The surface covered by this nanobody is a mostly helical patch on an ArsR family transcriptional regulator, where aromatic side chains and a valine lie among charged and polar residues.

Target sequence: MTHSDDQSGYHRSEWRKISQDLTGREIVYFISGSPDGVRETKIKSFMHDVFRFSFSGSIEPHLEKIEKDGLISKETTRSGARIWHANHDKVIEMVTNELDEMKYREKELRELHAFLINTYGD

Starting nanobody: QVQLQESGGGLVQAGGSLRLSCAASGTIAGFANMGWYRQAPGKEREFVATINWAGSTKYADSVKGRFTISRDNAKNTVYLQMNSLKPEDTAVYYCAVSRRFFGPAEYWGQGTQVTVSS

Modelled complex:
Amino acid sequence: MTHSDDQSGYHRSEWRKISQDLTGREIVYFISGSPDGVRETKIKSFMHDVFRFSFSGSIEPHLEKIEKDGLISKETTRSGARIWHANHDKVIEMVTNELDEMKYREKELRELHAFLINTYGD
Amino acid sequence: QVQLQESGGGLVQAGGSLRLSCAASGTIAGFANMGWYRQAPGKEREFVATINWAGSTKYADSVKGRFTISRDNAKNTVYLQMNSLKPEDTAVYYCAVSRRFFGPAEYWGQGTQVTVSS
């Protein structure tokens, strides 16, 4: 993942896709903040109660899309319940890369802002 | 809009207990994070405890083993059970909540005074 993705768009990171999808981002945050894992019913109630978002069908296909990105994995209990866990090393790597990208973007904007003030301001 | 109503503060002797409550009302039915902060006169506000939607808790080292945070999602309420209180626990205690799991609190209560006498 590189800064060139911002110019061309063809090498976007999977974290950027998830971070632009509000429901996906908050789900990953919830699971990542829950070291013991999270049941699917709890994820559903969280999204409903906190963000007033209701899934039109089962939540599992949405979670499976995130699982394909490597950020979460499921565990099936003896009773058949599904518990979702964050893949800690992968999430840390992706967040670290996003933090680096945000720092670069901040520097770009600060330079543009300074140029605009100097060129067109008082 | 969210309003936070804190209660349970007051004057207590060292070694005593208090239970703080903070009920959230308004258009938001739940919060990813709920927590307590405190500020003593002349000091910066400091973290005390948080509890997230999944029930996971964090505590400041100075209160571990003495304070217990809990929440009741149906009542949209967070509690702080404070045991074995010490004079250094004297502060204004603030409830704080956020819809986000990470990041700064979105809403703050007005605070409730806790005074621990020797």

Every structure and outcome here is computed, and no binding has been measured. Residues are numbered sequentially along each chain, without an antibody numbering scheme. All substitutions are in the nanobody, and each mutant is compared with the parent sequence, the best design up to that point.

At the start, CDR1 reaches target Phe46 and Arg52. In CDR2, Trp53 rests against target Phe30, Lys42, Phe46, Asp49 and Val50. CDR3 contributes Arg99, Phe101 and Phe102 to the packing, while its Arg100 forms a salt bridge with target Glu26.

Q: What does proline in place of Ala54, in CDR2, do?

A: It is expected to reduce affinity. Ala54 sits against target Phe30, whereas the mutant cannot be placed reliably on the target. Proline restricts the backbone and may distort the loop beside Trp53. The starting design remains the parent sequence.

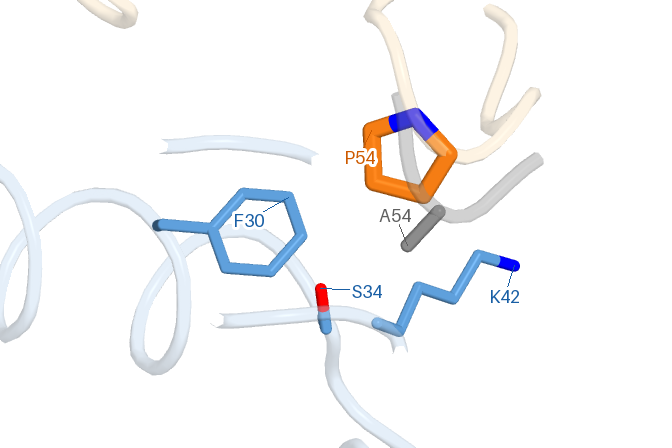
Proline (orange, new) in place of Ala54 (gray, old), with target Phe30, Ser34 and Lys42 in blue. Only one of the repeated predictions is pictured each time, with dashes for its possible hydrogen bonds; only those that persist from model to model count as bonds in the text.

Q: How does CDR2 respond to tyrosine in place of Trp53 and isoleucine in place of Ala54?

A: The pair is expected to enhance affinity. Tyr53 keeps the tryptophan's packing, except against target Val50, and adds hydrogen bonds to target Asp49 and the backbone of target Ser45. Ile54 meets target Phe30, as alanine did.

Elsewhere, binder Ala29 gains a backbone hydrogen bond with target Asp49, and binder Arg100 reaches target Phe51. Binder Asn52 loses its bond to target Gly33, and binder Phe101 leaves target Tyr29. A ring tipped with a hydroxyl plausibly suits this partly polar site, though neither substitution is tested alone. Both enter the parent sequence.

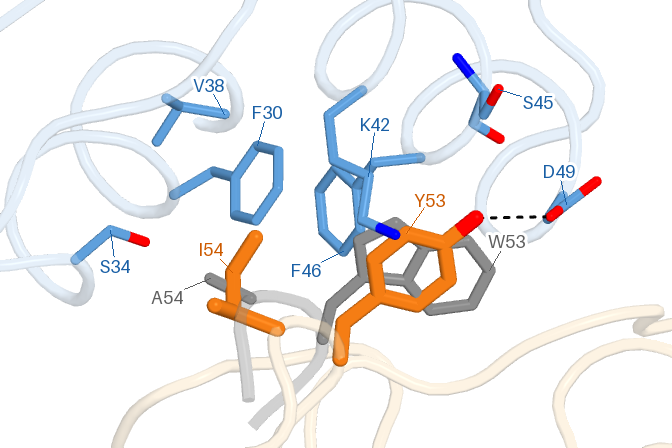
Tyrosine in place of Trp53 and isoleucine in place of Ala54, with target Phe30, Ser45, Phe46 and Asp49.

Q: What follows from valine in place of Phe102, in CDR3?

A: Affinity is expected to fall. Phe102 only grazes target Tyr29 and Gly33, but valine holds no lasting contact, and binder Arg100 also comes away from target Phe51. The shorter side chain probably lacks the reach, and Phe102 stays.

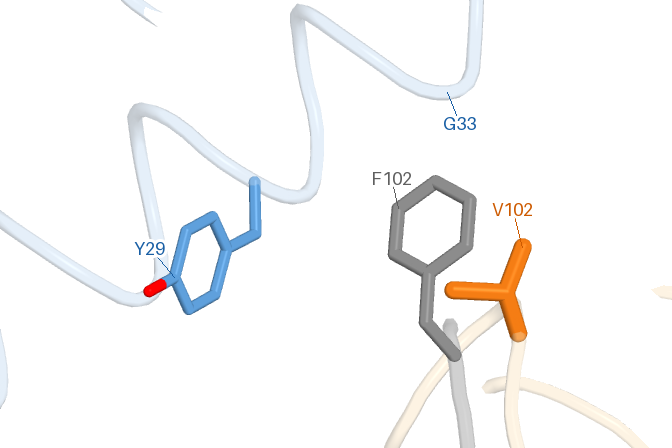
Valine in place of Phe102, with target Tyr29 and Gly33.

Q: A mutant has histidine in place of Ala29, asparagine in place of Tyr53, aspartate in place of Ile54 and tyrosine in place of Arg99. How does it compare?

A: A large reduction in affinity is expected, and the mutant is dropped. In the parent sequence, Ala29 bonds to target Asp49, Tyr53 and Ile54 cover target Phe30, and Arg99 lies on target Val50 and Phe51. No dependable complex emerges for the mutant. Small polar side chains may cover that phenylalanine poorly, but all three loops change together.

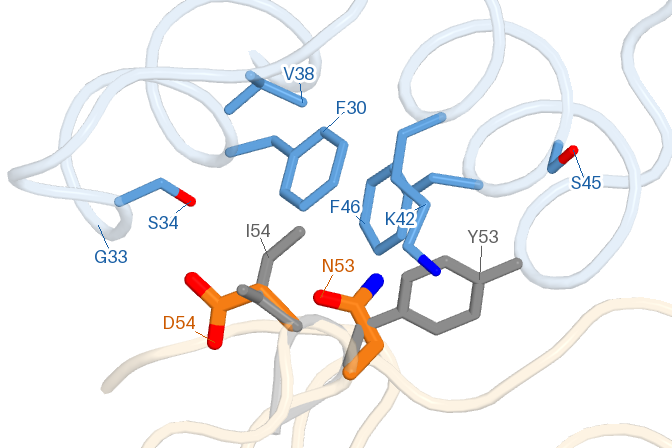
Asparagine in place of Tyr53 and aspartate in place of Ile54, laid onto the parent pose by target Phe30, Lys42 and Phe46.

Q: What about methionine in place of Ile28, leucine in place of Ala32, asparagine in place of Arg99 and isoleucine in place of Phe101?

A: These are expected to reduce affinity sharply, so none is kept. Beforehand, Ala32 and Phe101 both touch target Phe46, Arg99 covers target Val50 and Phe51, and Ile28 brushes that valine. The mutant's position is uncertain. Leucine might crowd the space that alanine fills, although the cause cannot be isolated.

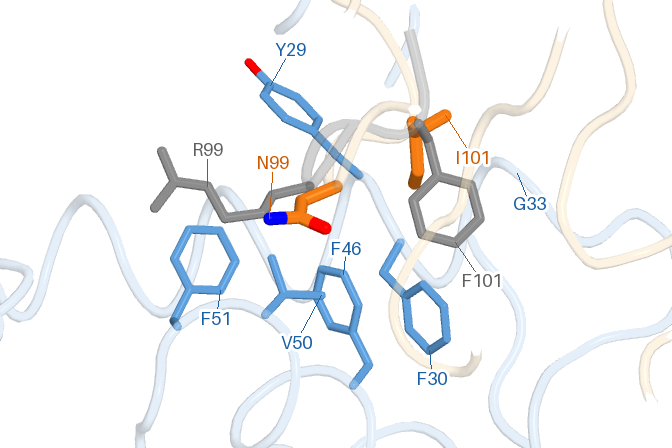
Isoleucine in place of Phe101 and asparagine in place of Arg99, with target Phe30, Phe46, Val50 and Phe51.

Q: Take glutamate in place of Thr27, aspartate in place of Asn52, asparagine in place of Tyr53 and phenylalanine in place of Ile54. What is the effect?

A: Predicted affinity drops steeply, and the parent sequence stands. Thr27 and Asn52 have only marginal contacts, with target Arg52 and Gly33 respectively, and Ile54 meets target Phe30. Tyr53 is far more engaged, making its removal a reasonable suspect, but the mutant offers no trustworthy contacts to check this against.

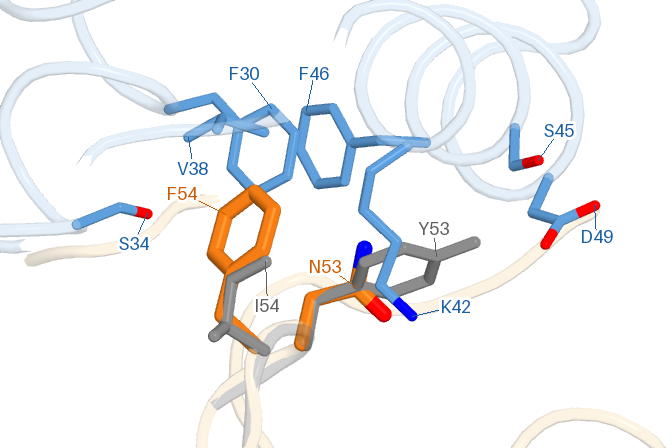
Asparagine in place of Tyr53 and phenylalanine in place of Ile54, overlaid on the parent pose near target Phe30, Phe46 and Asp49.

Q: What happens in CDR1 with phenylalanine in place of Thr27 and proline in place of Gly30?

A: The pair is expected to reduce affinity greatly and is discarded. Thr27 hardly meets target Arg52, but Gly30 forms a backbone-to-backbone hydrogen bond with target Asp49. The mutant has no well-defined placement. Proline lacks an amide hydrogen and could disrupt that pairing, though phenylalanine may contribute too.

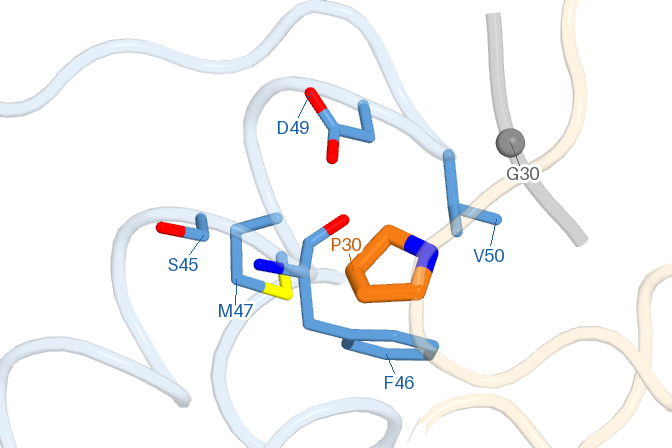
Proline in place of Gly30, laid onto the parent pose by target Phe46, Asp49 and Val50.

Q: How does a mutant fare with phenylalanine in place of Ile28, asparagine in place of Tyr53, leucine in place of Ile54 and glutamate in place of Arg99?

A: Much weaker binding is predicted, leaving the parent sequence unchanged. The tyrosine ring that covers target Phe30 and Phe46 is gone, and the side chain over target Val50 and Phe51 becomes shorter and acidic. Either could matter, but without a credible bound structure the effects remain unresolved.

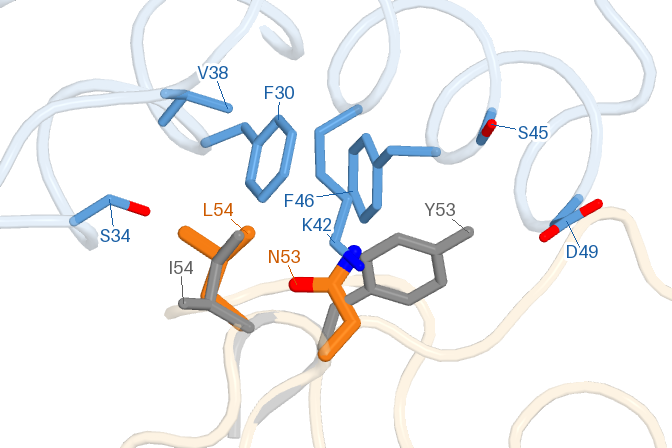
Asparagine in place of Tyr53 and leucine in place of Ile54, overlaid on the parent pose near target Phe30, Lys42 and Phe46.

Q: What does tryptophan in place of Gly30 do alone?

A: It is expected to reduce affinity severely, and glycine stays. The parent's backbone bond to target Asp49 gives way to a complex that cannot be modelled with confidence. The loop probably passes too close to the target helix for a bulky ring, or needs a conformation that favors glycine.

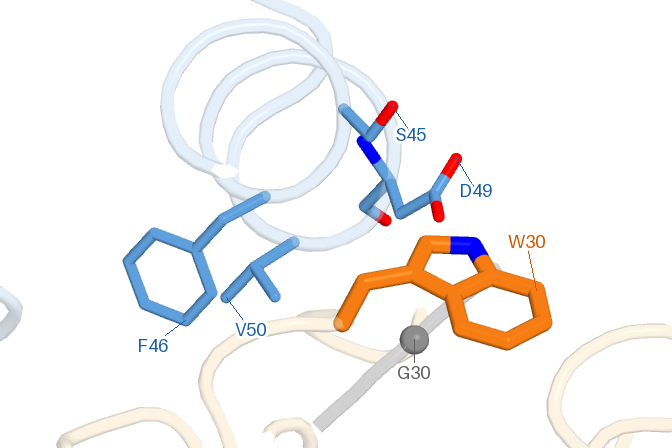
Tryptophan in place of Gly30, laid onto the parent pose by target Ser45, Phe46, Asp49 and Val50.

Q: What comes of aspartate in place of Gly30 with proline in place of Arg99?

A: Expected affinity is far lower, and neither is retained. The mutant's contacts cannot be established. Aspartate would bring negative charge to where Gly30 bonds with target Asp49, while proline would remove the long side chain lying on target Val50 and Phe51. Both are plausible causes.

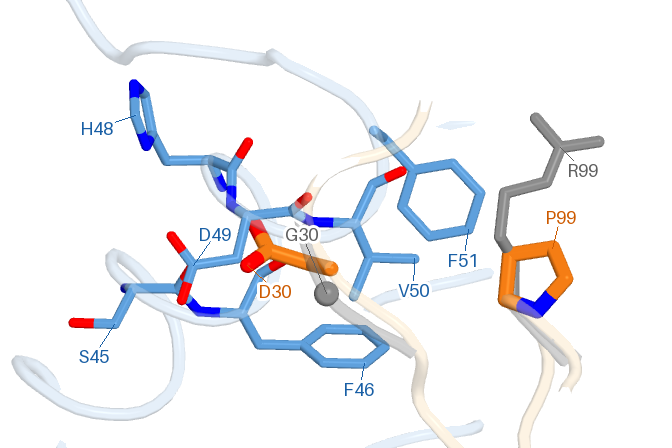
Proline in place of Arg99 and aspartate in place of Gly30, overlaid on the parent pose near target Asp49, Val50 and Phe51.

Q: How do glutamine in place of Thr27 and leucine in place of Ile28 affect the design?

A: Affinity is expected to stay about the same. At position 27, a faint contact with target Arg52 becomes a backbone hydrogen bond, while position 28 shifts its light touch from target Val50 to Arg52. However, binder Ala29 loses its hold on target Asp49, and binder Arg99 leaves target Phe51. Gains and losses may cancel, and the parent sequence is kept.

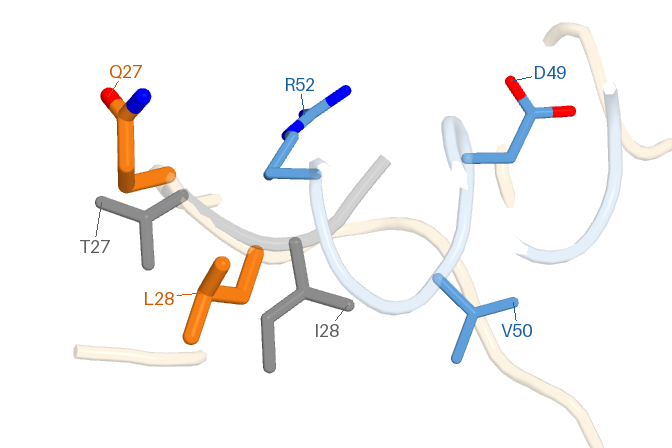
Leucine in place of Ile28 and glutamine in place of Thr27, with target Asp49, Val50 and Arg52.

Q: Consider lysine in place of Ala29, valine in place of Tyr53, isoleucine in place of Arg99 and tryptophan in place of Phe101. What results?

A: The set is expected to reduce affinity markedly and is not carried forward. All four original residues touch the target, and the mutant finds no convincing fit. Valine cannot supply the tyrosine's side-chain hydrogen bonds to target Ser45 and Asp49, which may explain part of the loss.

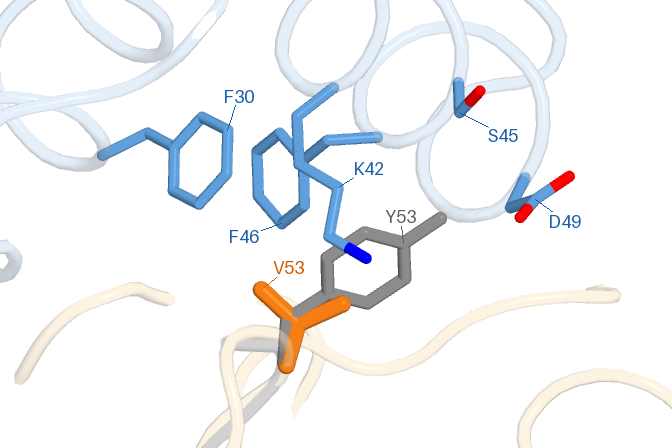
Valine in place of Tyr53, laid onto the parent pose by target Phe30, Ser45, Phe46 and Asp49.

Q: What is the effect of arginine in place of Phe102?

A: Reduced affinity is expected, so phenylalanine remains. Its ring lightly touches target Tyr29 and Gly33, whereas the arginine mutant's placement is unreliable. Taken with the valine result, this suggests that neither length nor hydrophobicity alone replaces the aromatic ring.

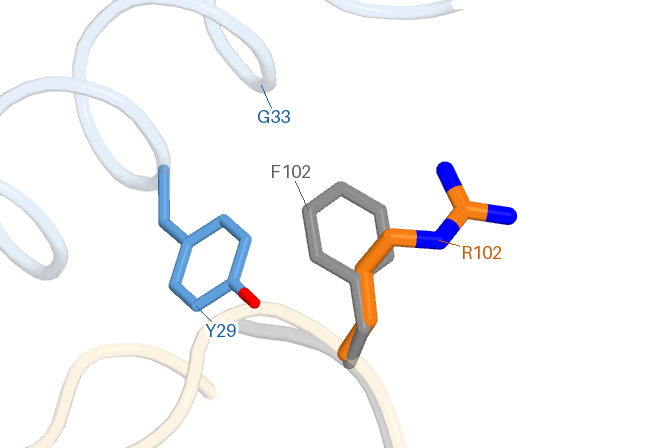
Arginine in place of Phe102, with target Tyr29 and Gly33.

Q: What happens with tryptophan in place of Gly30 and aspartate in place of Tyr53?

A: Together they are expected to reduce affinity heavily, and both are set aside. Each original residue hydrogen-bonds to target Asp49, and the mutant has no clear binding mode. Tryptophan causes a large predicted loss by itself, so little can be learned about the aspartate.

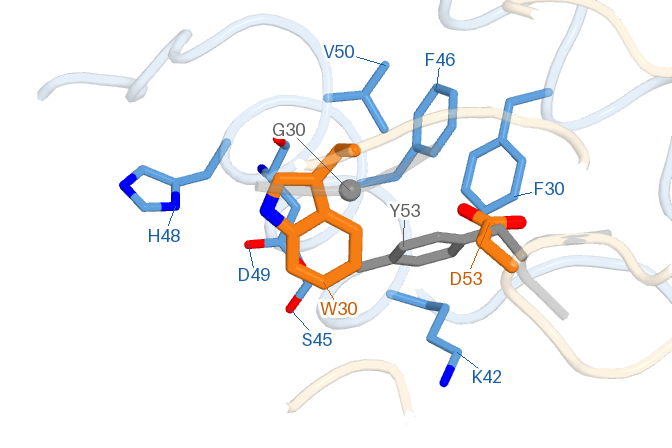
Aspartate in place of Tyr53 and tryptophan in place of Gly30, overlaid on the parent pose near target Ser45, Phe46 and Asp49.

Q: What does serine in place of Phe101, in CDR3, do?

A: It is expected to enhance affinity. Phe101 lies against target Phe30 and Phe46, while serine meets target Tyr29 instead. Binder Tyr53 gains a hydrogen bond to target Ser45 but loses contact with target Lys42, and binder Arg100 leaves target Phe51.

The contacts do not fully explain why giving up aromatic packing helps. Perhaps a smaller side chain lets the neighboring loops settle more comfortably. Ser101 joins the parent sequence.

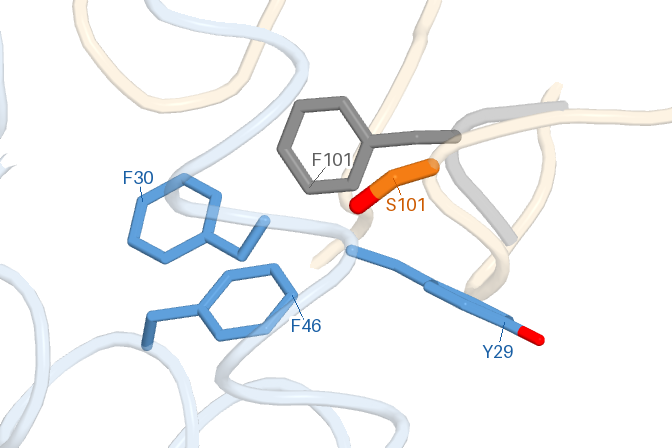
Serine in place of Phe101, with target Tyr29, Phe30 and Phe46.

Q: A mutant carries serine in place of Ala29, glycine in place of Ile54, lysine in place of Arg100 and proline in place of Ala105. How does it compare?

A: Enhanced affinity is expected, and all four pass into the parent sequence. Ser29 hydrogen-bonds to the backbone of target Asp49, replacing alanine's backbone bond and packing. Lys100 keeps the salt bridge to target Glu26 without arginine's close approach to target Arg25, which may ease repulsion.

Gly54 only skims target Phe30 and Lys42, where isoleucine packed, and position 105 makes no steady contact either way. Binder Asn52 gains a hydrogen bond to target Ser34, binder Tyr53 regains target Lys42, and binder Arg99 loses target Phe51. No single substitution can be credited.

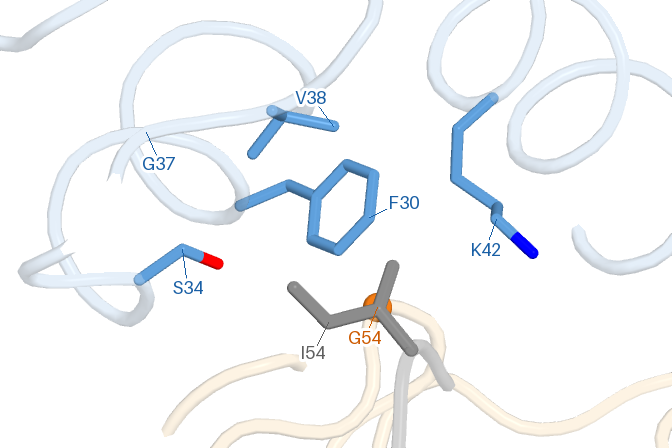
Glycine in place of Ile54, with target Phe30, Ser34 and Lys42.

Q: What follows from proline in place of Gly54 and leucine in place of Phe102?

A: Affinity is expected to fall a long way, and neither is adopted. Gly54 has little contact, but Phe102 now rests against target Tyr29 and Gly33. The mutant cannot be positioned with any certainty. Proline at 54 and other replacements at 102 are unfavorable singly in earlier designs, so both may contribute.

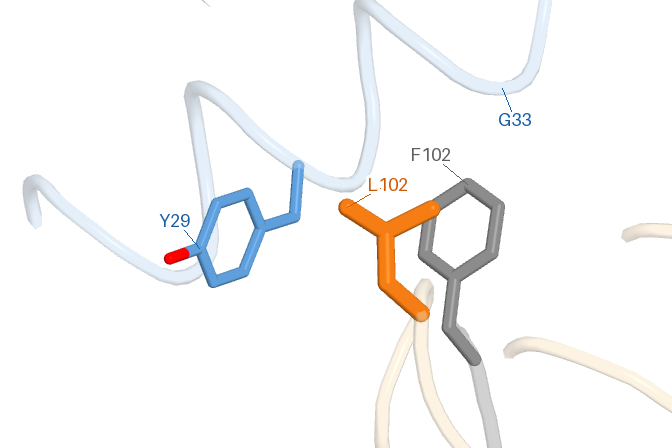
Leucine in place of Phe102, with target Tyr29 and Gly33.

The best design overall carries Ser29, Tyr53, Gly54, Lys100, Ser101 and Pro105, and its predicted affinity is far higher than that of the start.

Final nanobody: QVQLQESGGGLVQAGGSLRLSCAASGTISGFANMGWYRQAPGKEREFVATINYGGSTKYADSVKGRFTISRDNAKNTVYLQMNSLKPEDTAVYYCAVSRKSFGPPEYWGQGTQVTVSS

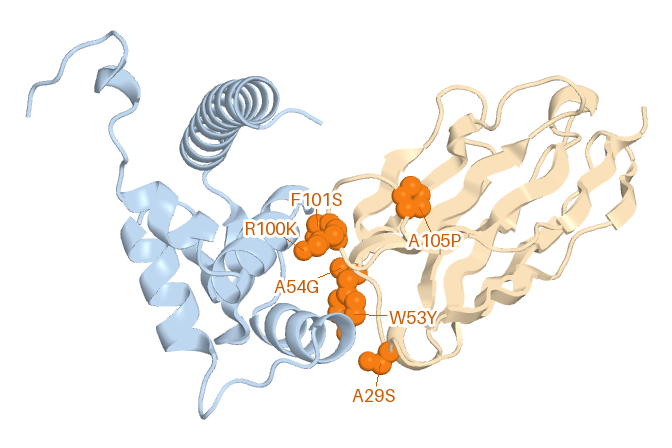
The final complex, with the target pale blue, the binder pale orange and side chains that differ from the start as orange spheres.

For this target, the predictions favor tyrosine at binder position 53, with its ring on target Phe30 and Phe46 and hydrogen bonds to target Ser45 and Asp49, although every test of that position includes other substitutions. In CDR1, they favor small residues: Gly30 and a serine or alanine at 29 to bond with target Asp49, and Ala32 against target Phe46. Binder Asn52 adds hydrogen bonds to target Gly33 and Ser34.

In CDR3, the preferred arrangement has Arg99 over target Val50, a positive side chain at 100 facing target Glu26, serine over phenylalanine at 101, and Phe102 against target Tyr29 and Gly33. The predictions argue against bulk at binder position 30, proline at 54 and loss of the ring at 102, and more tentatively against small nonaromatic side chains at 53.